# Design review: a minibinder against a DUF6950 domain

The binder covered a surface where a helix meets neighbouring strands and loops, with hydrophobic side chains bordered by charged ones. The target was a DUF6950 domain-containing protein from Alphaproteobacteria, possibly a single domain of it. All structures and binding changes here were computed rather than measured.

Target sequence: MSRAMQLIDYLDAVRAKRFRPGSHDCGMYVAGWVKVATGVDHGERWRGRYRSMAGLTRVMAQDGFASHVDYIASLFPEIPPAVAQVGDLAVCEGSAMGIFASDRVFVLRPDGLGHLSRLKAERAFQI

Starting 64-residue minibinder: SEKALENLFVMYKFAFEELLLPEAVEEATKVYEEAIKGGGKISVEELKKKFKEIWEKHKHKVPQ

Co-folded model of the target and the binder:
Amino acid sequence: MSRAMQLIDYLDAVRAKRFRPGSHDCGMYVAGWVKVATGVDHGERWRGRYRSMAGLTRVMAQDGFASHVDYIASLFPEIPPAVAQVGDLAVCEGSAMGIFASDRVFVLRPDGLGHLSRLKAERAFQI
Amino acid sequence: SEKALENLFVMYKFAFEELLLPEAVEEATKVYEEAIKGGGKISVEELKKKFKEIWEKHKHKVPQ
């Protein structure tokens, strides 16, 4: 199954889920994709330990990470957004996490799943 | 909602483009444009069904 087909299956599976910090938020959304792509659940460490995005920052600081983005940066090599491939991770709008598709990035926000031009990605991480 | 319909369309358009199915892209675009012209009353599940029918019609063109 191609990386693109894996991603579409994943996006279809999560598109109707309601935003809920601690279980379905921008960090848990990309961690779910990484689990599909690699078999490793990087969200397991944090799941259930917070109920707000401010809470996530606090529990990550307790474990030595300045933010969820810093945690992701500790796991994957940072690459220029221009060279990111389908399935690589994006940072958009300061701290929102997304997943690269061709010319779009699919991001999860409090109002649900959306998409942006890949030109709006500020940082990228290779998975 | 119209946001949910757009997300679904962008997802399927991406899939058909990656699979090099330009006729499927064109058909999906027409179906989506008709849905929005009609005021976006179609459900997400009904639109998904139409996109799956387009996939079924064209999937034989994809190398195995």

The binder's first helix supplied most of the starting contacts. Each step mutated the parent, meaning the best design up to that point.

## Step 1: Glu6Val, Leu8Phe and Val44Phe

These mutations sharply reduced predicted binding and were discarded. Binder Leu8 had rested against target Arg15, while binder Glu6 and Val44 grazed target His115 and Arg15, respectively. Two new aromatic rings may have crowded the arginine, but the variant could not be placed reliably.

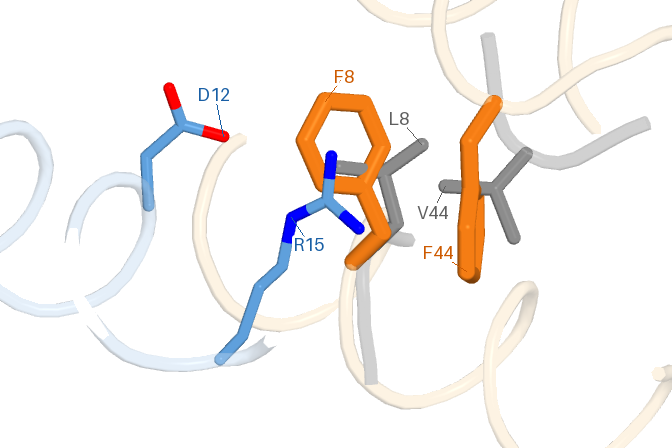
Leu8Phe and Val44Phe near target Asp12 and Arg15, with old side chains gray, new ones orange and target residues blue. Here and below, any dashes link polar atoms that lie close in one sampled model; the text follows the consensus of the predictions, so the two can differ.

## Step 2: Lys3Glu

Against the target, Lys3Glu was predicted to perform worse than the parent, which was retained. Binder Lys3 had formed a salt bridge with target Asp111. Reversing the charge plausibly turned attraction into repulsion, although the resulting geometry was uncertain.

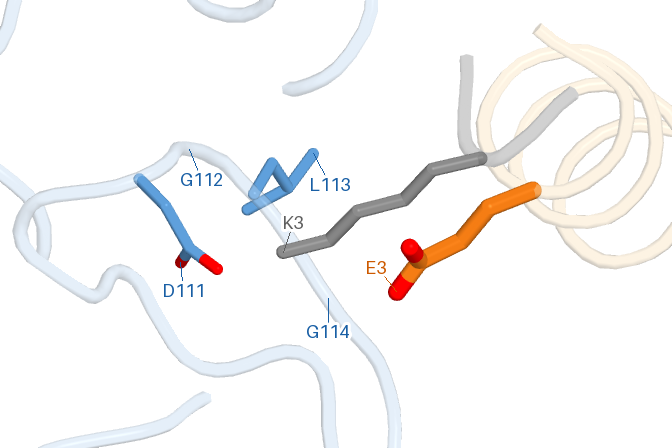
Lys3Glu beside target Asp111, Gly112, Leu113 and Gly114.

## Step 3: Lys3Glu, Asn7Leu and Phe14Leu

With these mutations, computed affinity roughly matched the parent's, and none was carried forward. Binder Glu3 had no lasting contact, and position 7 traded a hydrogen bond to the target Leu113 backbone for packing against target Phe106 and Leu113.

Binder Phe14 had touched target Ala4, Leu7, Ile8, Val86, Ala101 and Ser102; its replacement met Ser102, Arg104 and Phe106. Binder Trp55 also reached target Met5. Since Lys3Glu alone was unfavorable, one or both leucines probably compensated.

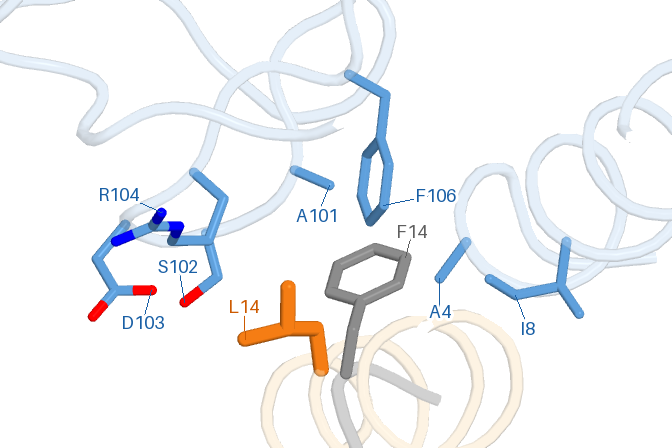
Phe14Leu among target Ala4, Ile8, Ser102, Arg104 and Phe106.

## Step 4: Phe14Lys

Phe14Lys seemed to hurt modelled binding badly and was dropped. No dependable complex emerged. The phenylalanine had occupied largely nonpolar surroundings, where a lysine would probably shed water without finding a partner for its charge.

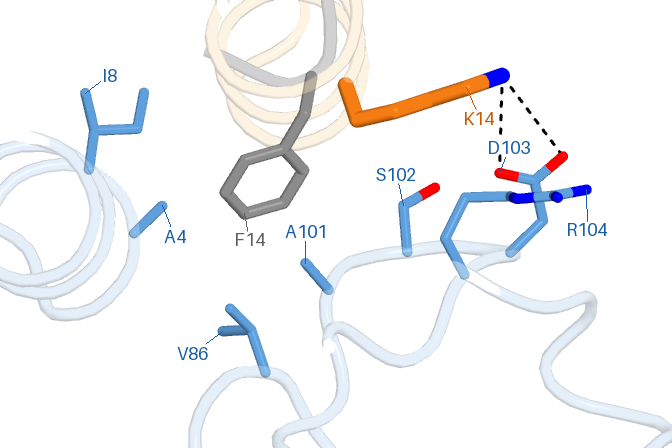
Phe14Lys near target Ala4, Ile8, Val86 and Ala101.

## Step 5: Lys3Glu, Glu6Lys and Phe14Lys

This variant was predicted to engage the target far less strongly than the parent, which stayed in place. Its binding mode was unresolved. Lys3Glu and Phe14Lys had each been unfavorable alone, so little could be learned about Glu6Lys, near target His115.

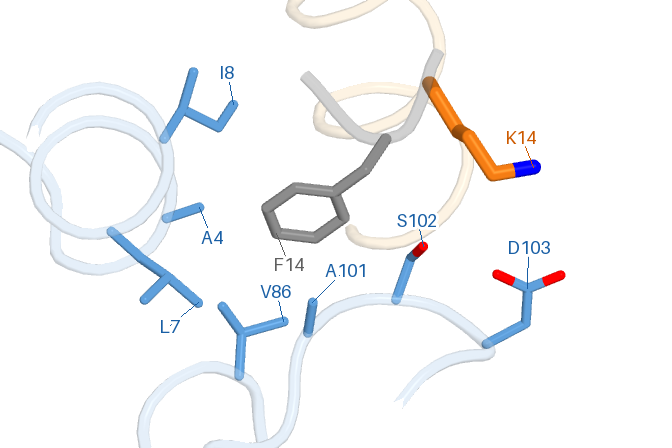
Phe14Lys with target Ala4, Leu7, Ile8, Val86 and Ser102.

## Step 6: Phe14Ala

When Phe14Ala was introduced, predicted binding improved greatly, and the variant became the parent. The alanine touched target Ala101 and Phe106, giving up most of the ring's contacts. Around it, binder Val10 gained target Arg104, binder Glu17 hydrogen-bonded to target Ser102, and binder Glu18 left target Ala4 and bonded to the Ser102 backbone.

The ring had perhaps propped the helix away from the target's strands, whereas a methyl group let it settle while keeping the site nonpolar. A side chain with many contacts can still obstruct its neighbours.

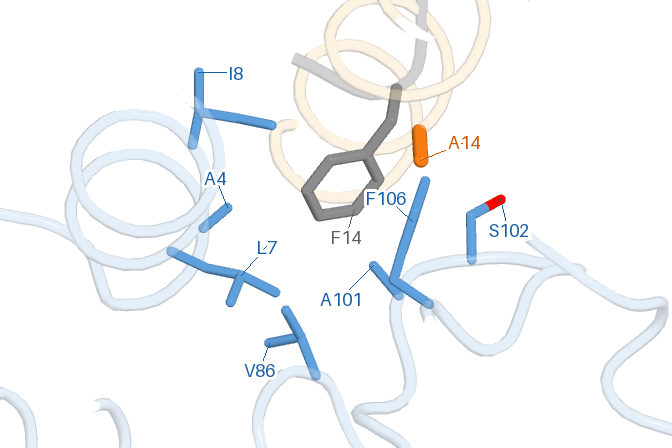
Phe14Ala among target Ile8, Val86, Ala101, Ser102 and Phe106.

## Step 7: Glu2Leu

Glu2Leu did essentially nothing to predicted binding and was not kept. At the start of the binder's first helix, neither side chain made sustained contact with the target.

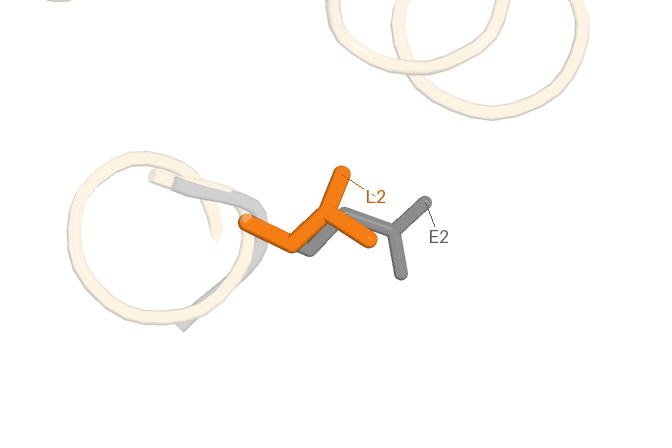
Glu2Leu, with no target residue close enough to be drawn.

## Step 8: Tyr12Val

Tyr12Val performed worse than the parent in the predictions and was set aside. Binder Tyr12 had leaned on target Ile8, which the shorter valine no longer held, and binder Lys48 lost its packing against target Asp12. Reduced reach was a likely cause, perhaps compounded by valine's weak preference for helices.

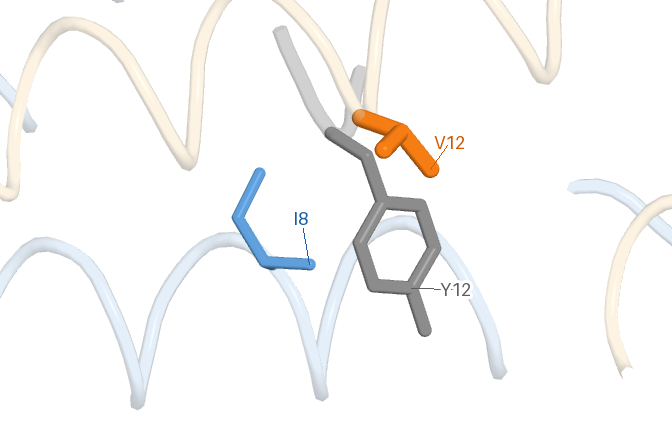
Tyr12Val beside target Ile8.

## Step 9: Glu6Arg, Tyr12Phe and Glu18Ile

Computed affinity fell far below the parent's with these mutations, and they were rejected. Binder Arg6 only skimmed target His115, to which glutamate had hydrogen-bonded, and binder Phe12 scarcely reached target Ile8. Binder Ile18 contacted target Ala4, Val86, Ala101 and Ser102, but lacked the bond to the Ser102 backbone.

Binder Ala14 and Lys48 also lost packing against target Ala101 and Asp12, respectively. Extra nonpolar contact apparently could not offset these losses, though no single mutation could be blamed.

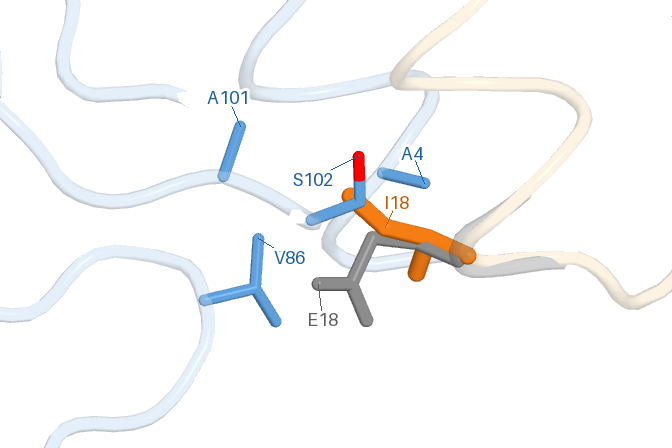
Glu18Ile against target Ala4, Val86, Ala101 and Ser102.

## Step 10: Glu6Thr, Leu8Glu and Met11Leu

This combination appeared to damage modelled binding severely and was dropped. It gave no trustworthy structure. Binder Met11 had spanned target Leu11, Asp12, Arg15 and Phe106, a space that branched leucine may fit poorly. Binder Glu8 might also have repelled target Asp12, and binder Thr6 might have missed the hydrogen bond to target His115.

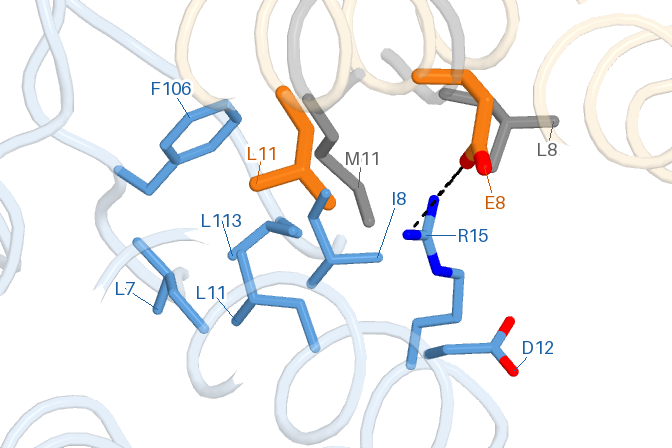
Met11Leu and Leu8Glu near target Leu11, Asp12, Arg15 and Phe106.

## Step 11: Glu6Ser, Glu18Tyr and Val44Leu

In the model, this variant engaged the target much less strongly than the parent, which was kept. The mutations removed the glutamates bonded to target His115 and Ser102 and enlarged a side chain at the fringe of target Arg15. Lost hydrogen bonds were a possible cause, but the placement was too uncertain to tell.

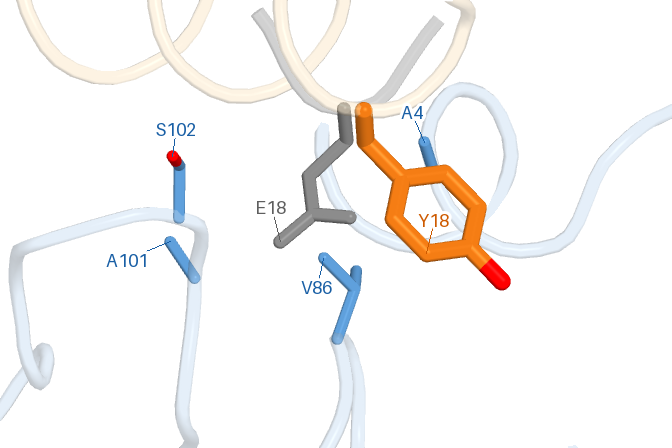
Glu18Tyr near target Ala4, Val86, Ala101 and Ser102.

## Step 12: Met11His, Ala14Lys and Lys48Phe

Introducing these mutations greatly weakened predicted binding, and the parent stood. No reliable arrangement was found. Binder positions 11 and 14 had both offered nonpolar side chains to target Phe106 and now carried polar or charged ones. Binder Phe48 could not preserve lysine's salt bridge with target Asp12. Any of these changes could have contributed.

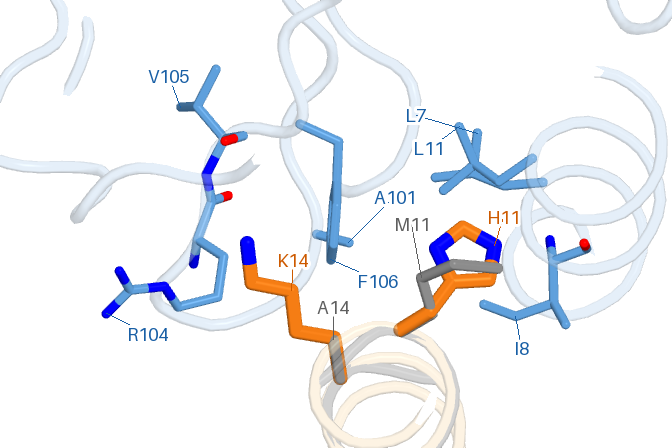
Met11His and Ala14Lys, laid onto the parent's pose, near target Ile8, Leu11, Ala101 and Phe106.

## Step 13: Val10Gln, Ala14Tyr and Glu17Met

The effect of this set was a large drop in predicted binding, so it was discarded. Its contacts could not be established. Binder Val10 had lain against target Arg104, Phe106 and His115, and binder Glu17 had bonded to target Ser102. Tyrosine may have restored the crowding inferred at binder position 14, but its effect was not isolated.

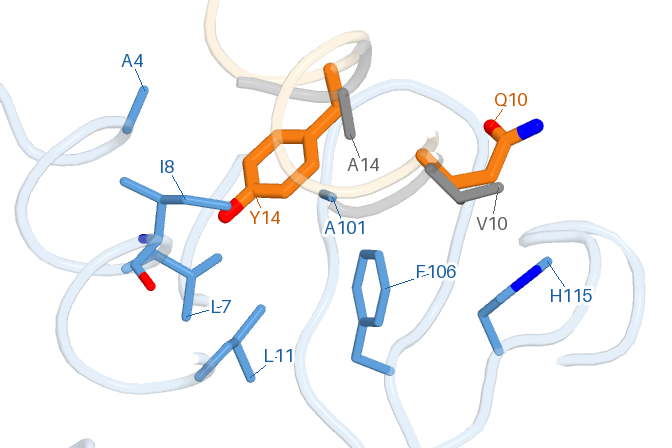
Ala14Tyr and Val10Gln among target Ile8, Ala101, Phe106 and His115.

## Step 14: Ala35Val

Ala35Val was predicted to perform on par with the parent and was not adopted. This position in the binder's second helix had no persistent target contact in either form. Elsewhere, target Arg15 gained a salt bridge with binder Glu45 and lost contact with binder Met11.

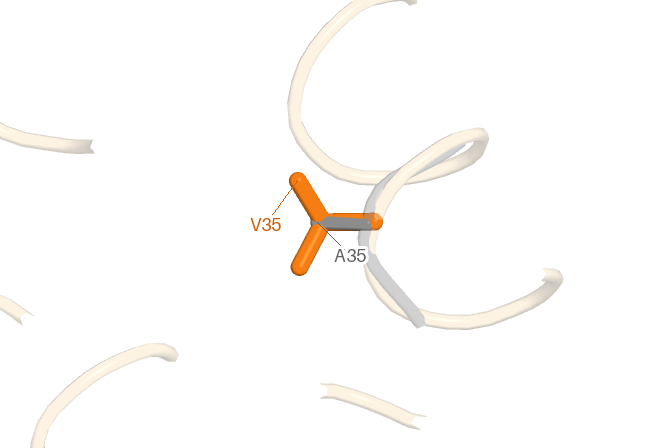
Ala35Val, with no target residue near enough to appear.

## Step 15: Asn7Leu, Leu20Lys and Gly40Ala

With these mutations, computed affinity rose greatly, and all three were carried into the new parent. Binder Leu7 replaced asparagine's hydrogen bond to the target Leu113 backbone with packing across target Phe106, Leu113 and Gly114. Binder loop positions 20 and 40 had no stable target contacts before or after.

Target Arg15 again exchanged binder Met11 for Glu45, a shift that had brought no evident benefit in step 14. Covering the hydrophobic patch with leucine was therefore the likeliest explanation, consistent with step 3, although indirect help from the loop mutations could not be excluded.

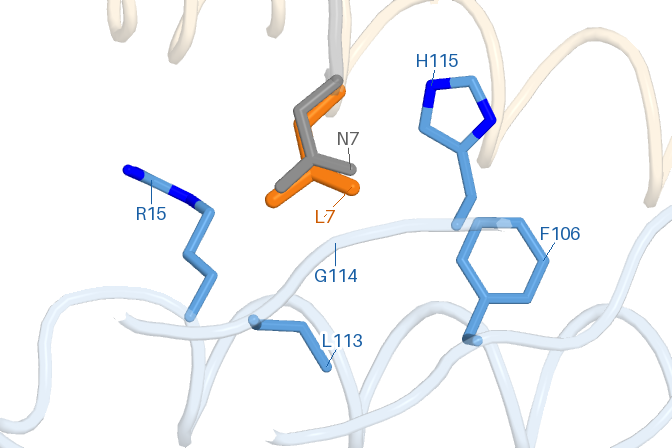
Asn7Leu beside target Phe106, Leu113, Gly114 and His115.

## Step 16: Glu18Asn

Glu18Asn seemed to hurt predicted binding and was not retained. Asparagine preserved both the packing against target Val86 and Ser102 and the backbone hydrogen bond, so local contacts did not explain the decline. The shorter side chain may have shifted the helix: binder Lys3 lost its salt bridge to target Asp111, and binder Leu7 and Ala15 lost target Gly114 and Ala4, respectively.

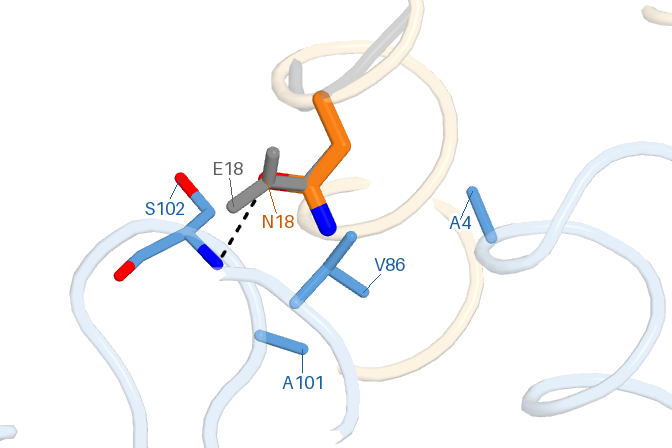
Glu18Asn beside target Ala4, Val86, Ala101 and Ser102.

## Step 17: Glu6Trp, Tyr12Ala and Ala15Arg

This variant's modelled engagement was far weaker than the parent's, and it was rejected. Its position on the target remained unclear. Binder Glu6 had only brushed target His115 in this parent. Tyr12Ala removed a ring resting on target Ile8, however, and Ala15Arg put bulk and charge where a methyl group had met target Ala4 and Ile8. Disrupted packing along the target helix was thus plausible.

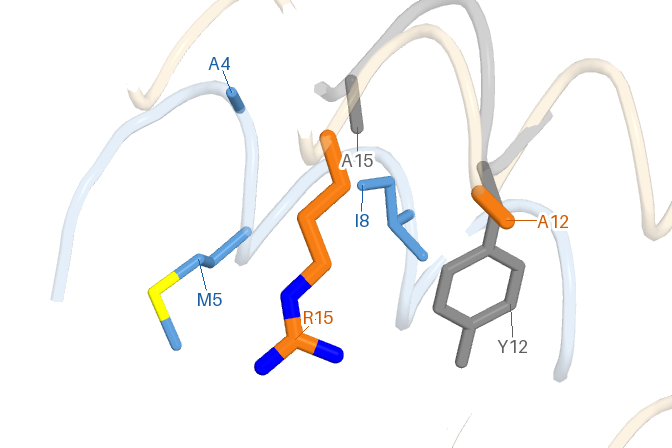
Ala15Arg and Tyr12Ala near target Ala4, Met5 and Ile8.

## Step 18: Leu7Arg

When Leu7Arg was introduced, predicted binding weakened, so leucine stayed. Arginine kept contact with target Leu113 and Gly114 and added a salt bridge and backbone hydrogen bond to Asp111. It also lost target Phe106 and approached the like charge of target Arg109. Binder Leu8 and Met11 gained target Arg15, while binder Ala15 lost target Ala4. The new polar bonds apparently did not repay the repulsion and lost hydrophobic cover.

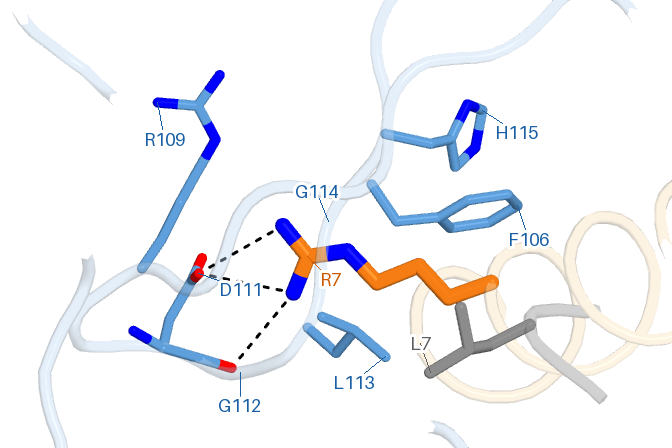
Leu7Arg among target Phe106, Arg109, Asp111, Leu113 and Gly114.

## The final design: Asn7Leu, Phe14Ala, Leu20Lys and Gly40Ala

The best design came from step 15. It was predicted to bind far better than the starting design, with a confidently modelled interface.

Final sequence: SEKALELLFVMYKAAFEELKLPEAVEEATKVYEEAIKGGAKISVEELKKKFKEIWEKHKHKVPQ

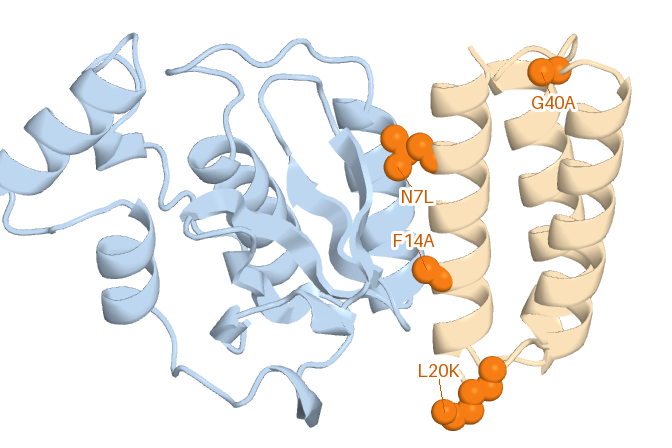
The whole final complex, with the target pale blue, the binder pale orange and side chains that differ from the start as orange spheres.

## What this target wants from a binder

The predictions favored a helix with a nonpolar face of carefully matched size. Binder Leu7, Val10, Met11 and Ala14 gathered around target Phe106, with the clearest evidence supporting a small side chain at 14 and a hydrophobic one at 7. Binder Tyr12, Ala15, Leu19 and Trp55 covered the target helix at Ala4, Met5 and Ile8.

At the rim, the favored design paired binder Glu17 and Glu18 with target Ser102 through hydrogen bonds. Binder Lys3, Glu45 and Lys48 formed salt bridges with target Asp111, Arg15 and Asp12, respectively.

On the binder, the predictions argued against positive charge at 7 or 14, an aromatic ring at 14, charge reversal at 3, and shortening Tyr12 to valine or Glu18 to asparagine. Positions 10, 11, 15, 17 and 48 were changed only in unfavorable combinations, so the case for preserving each was less direct.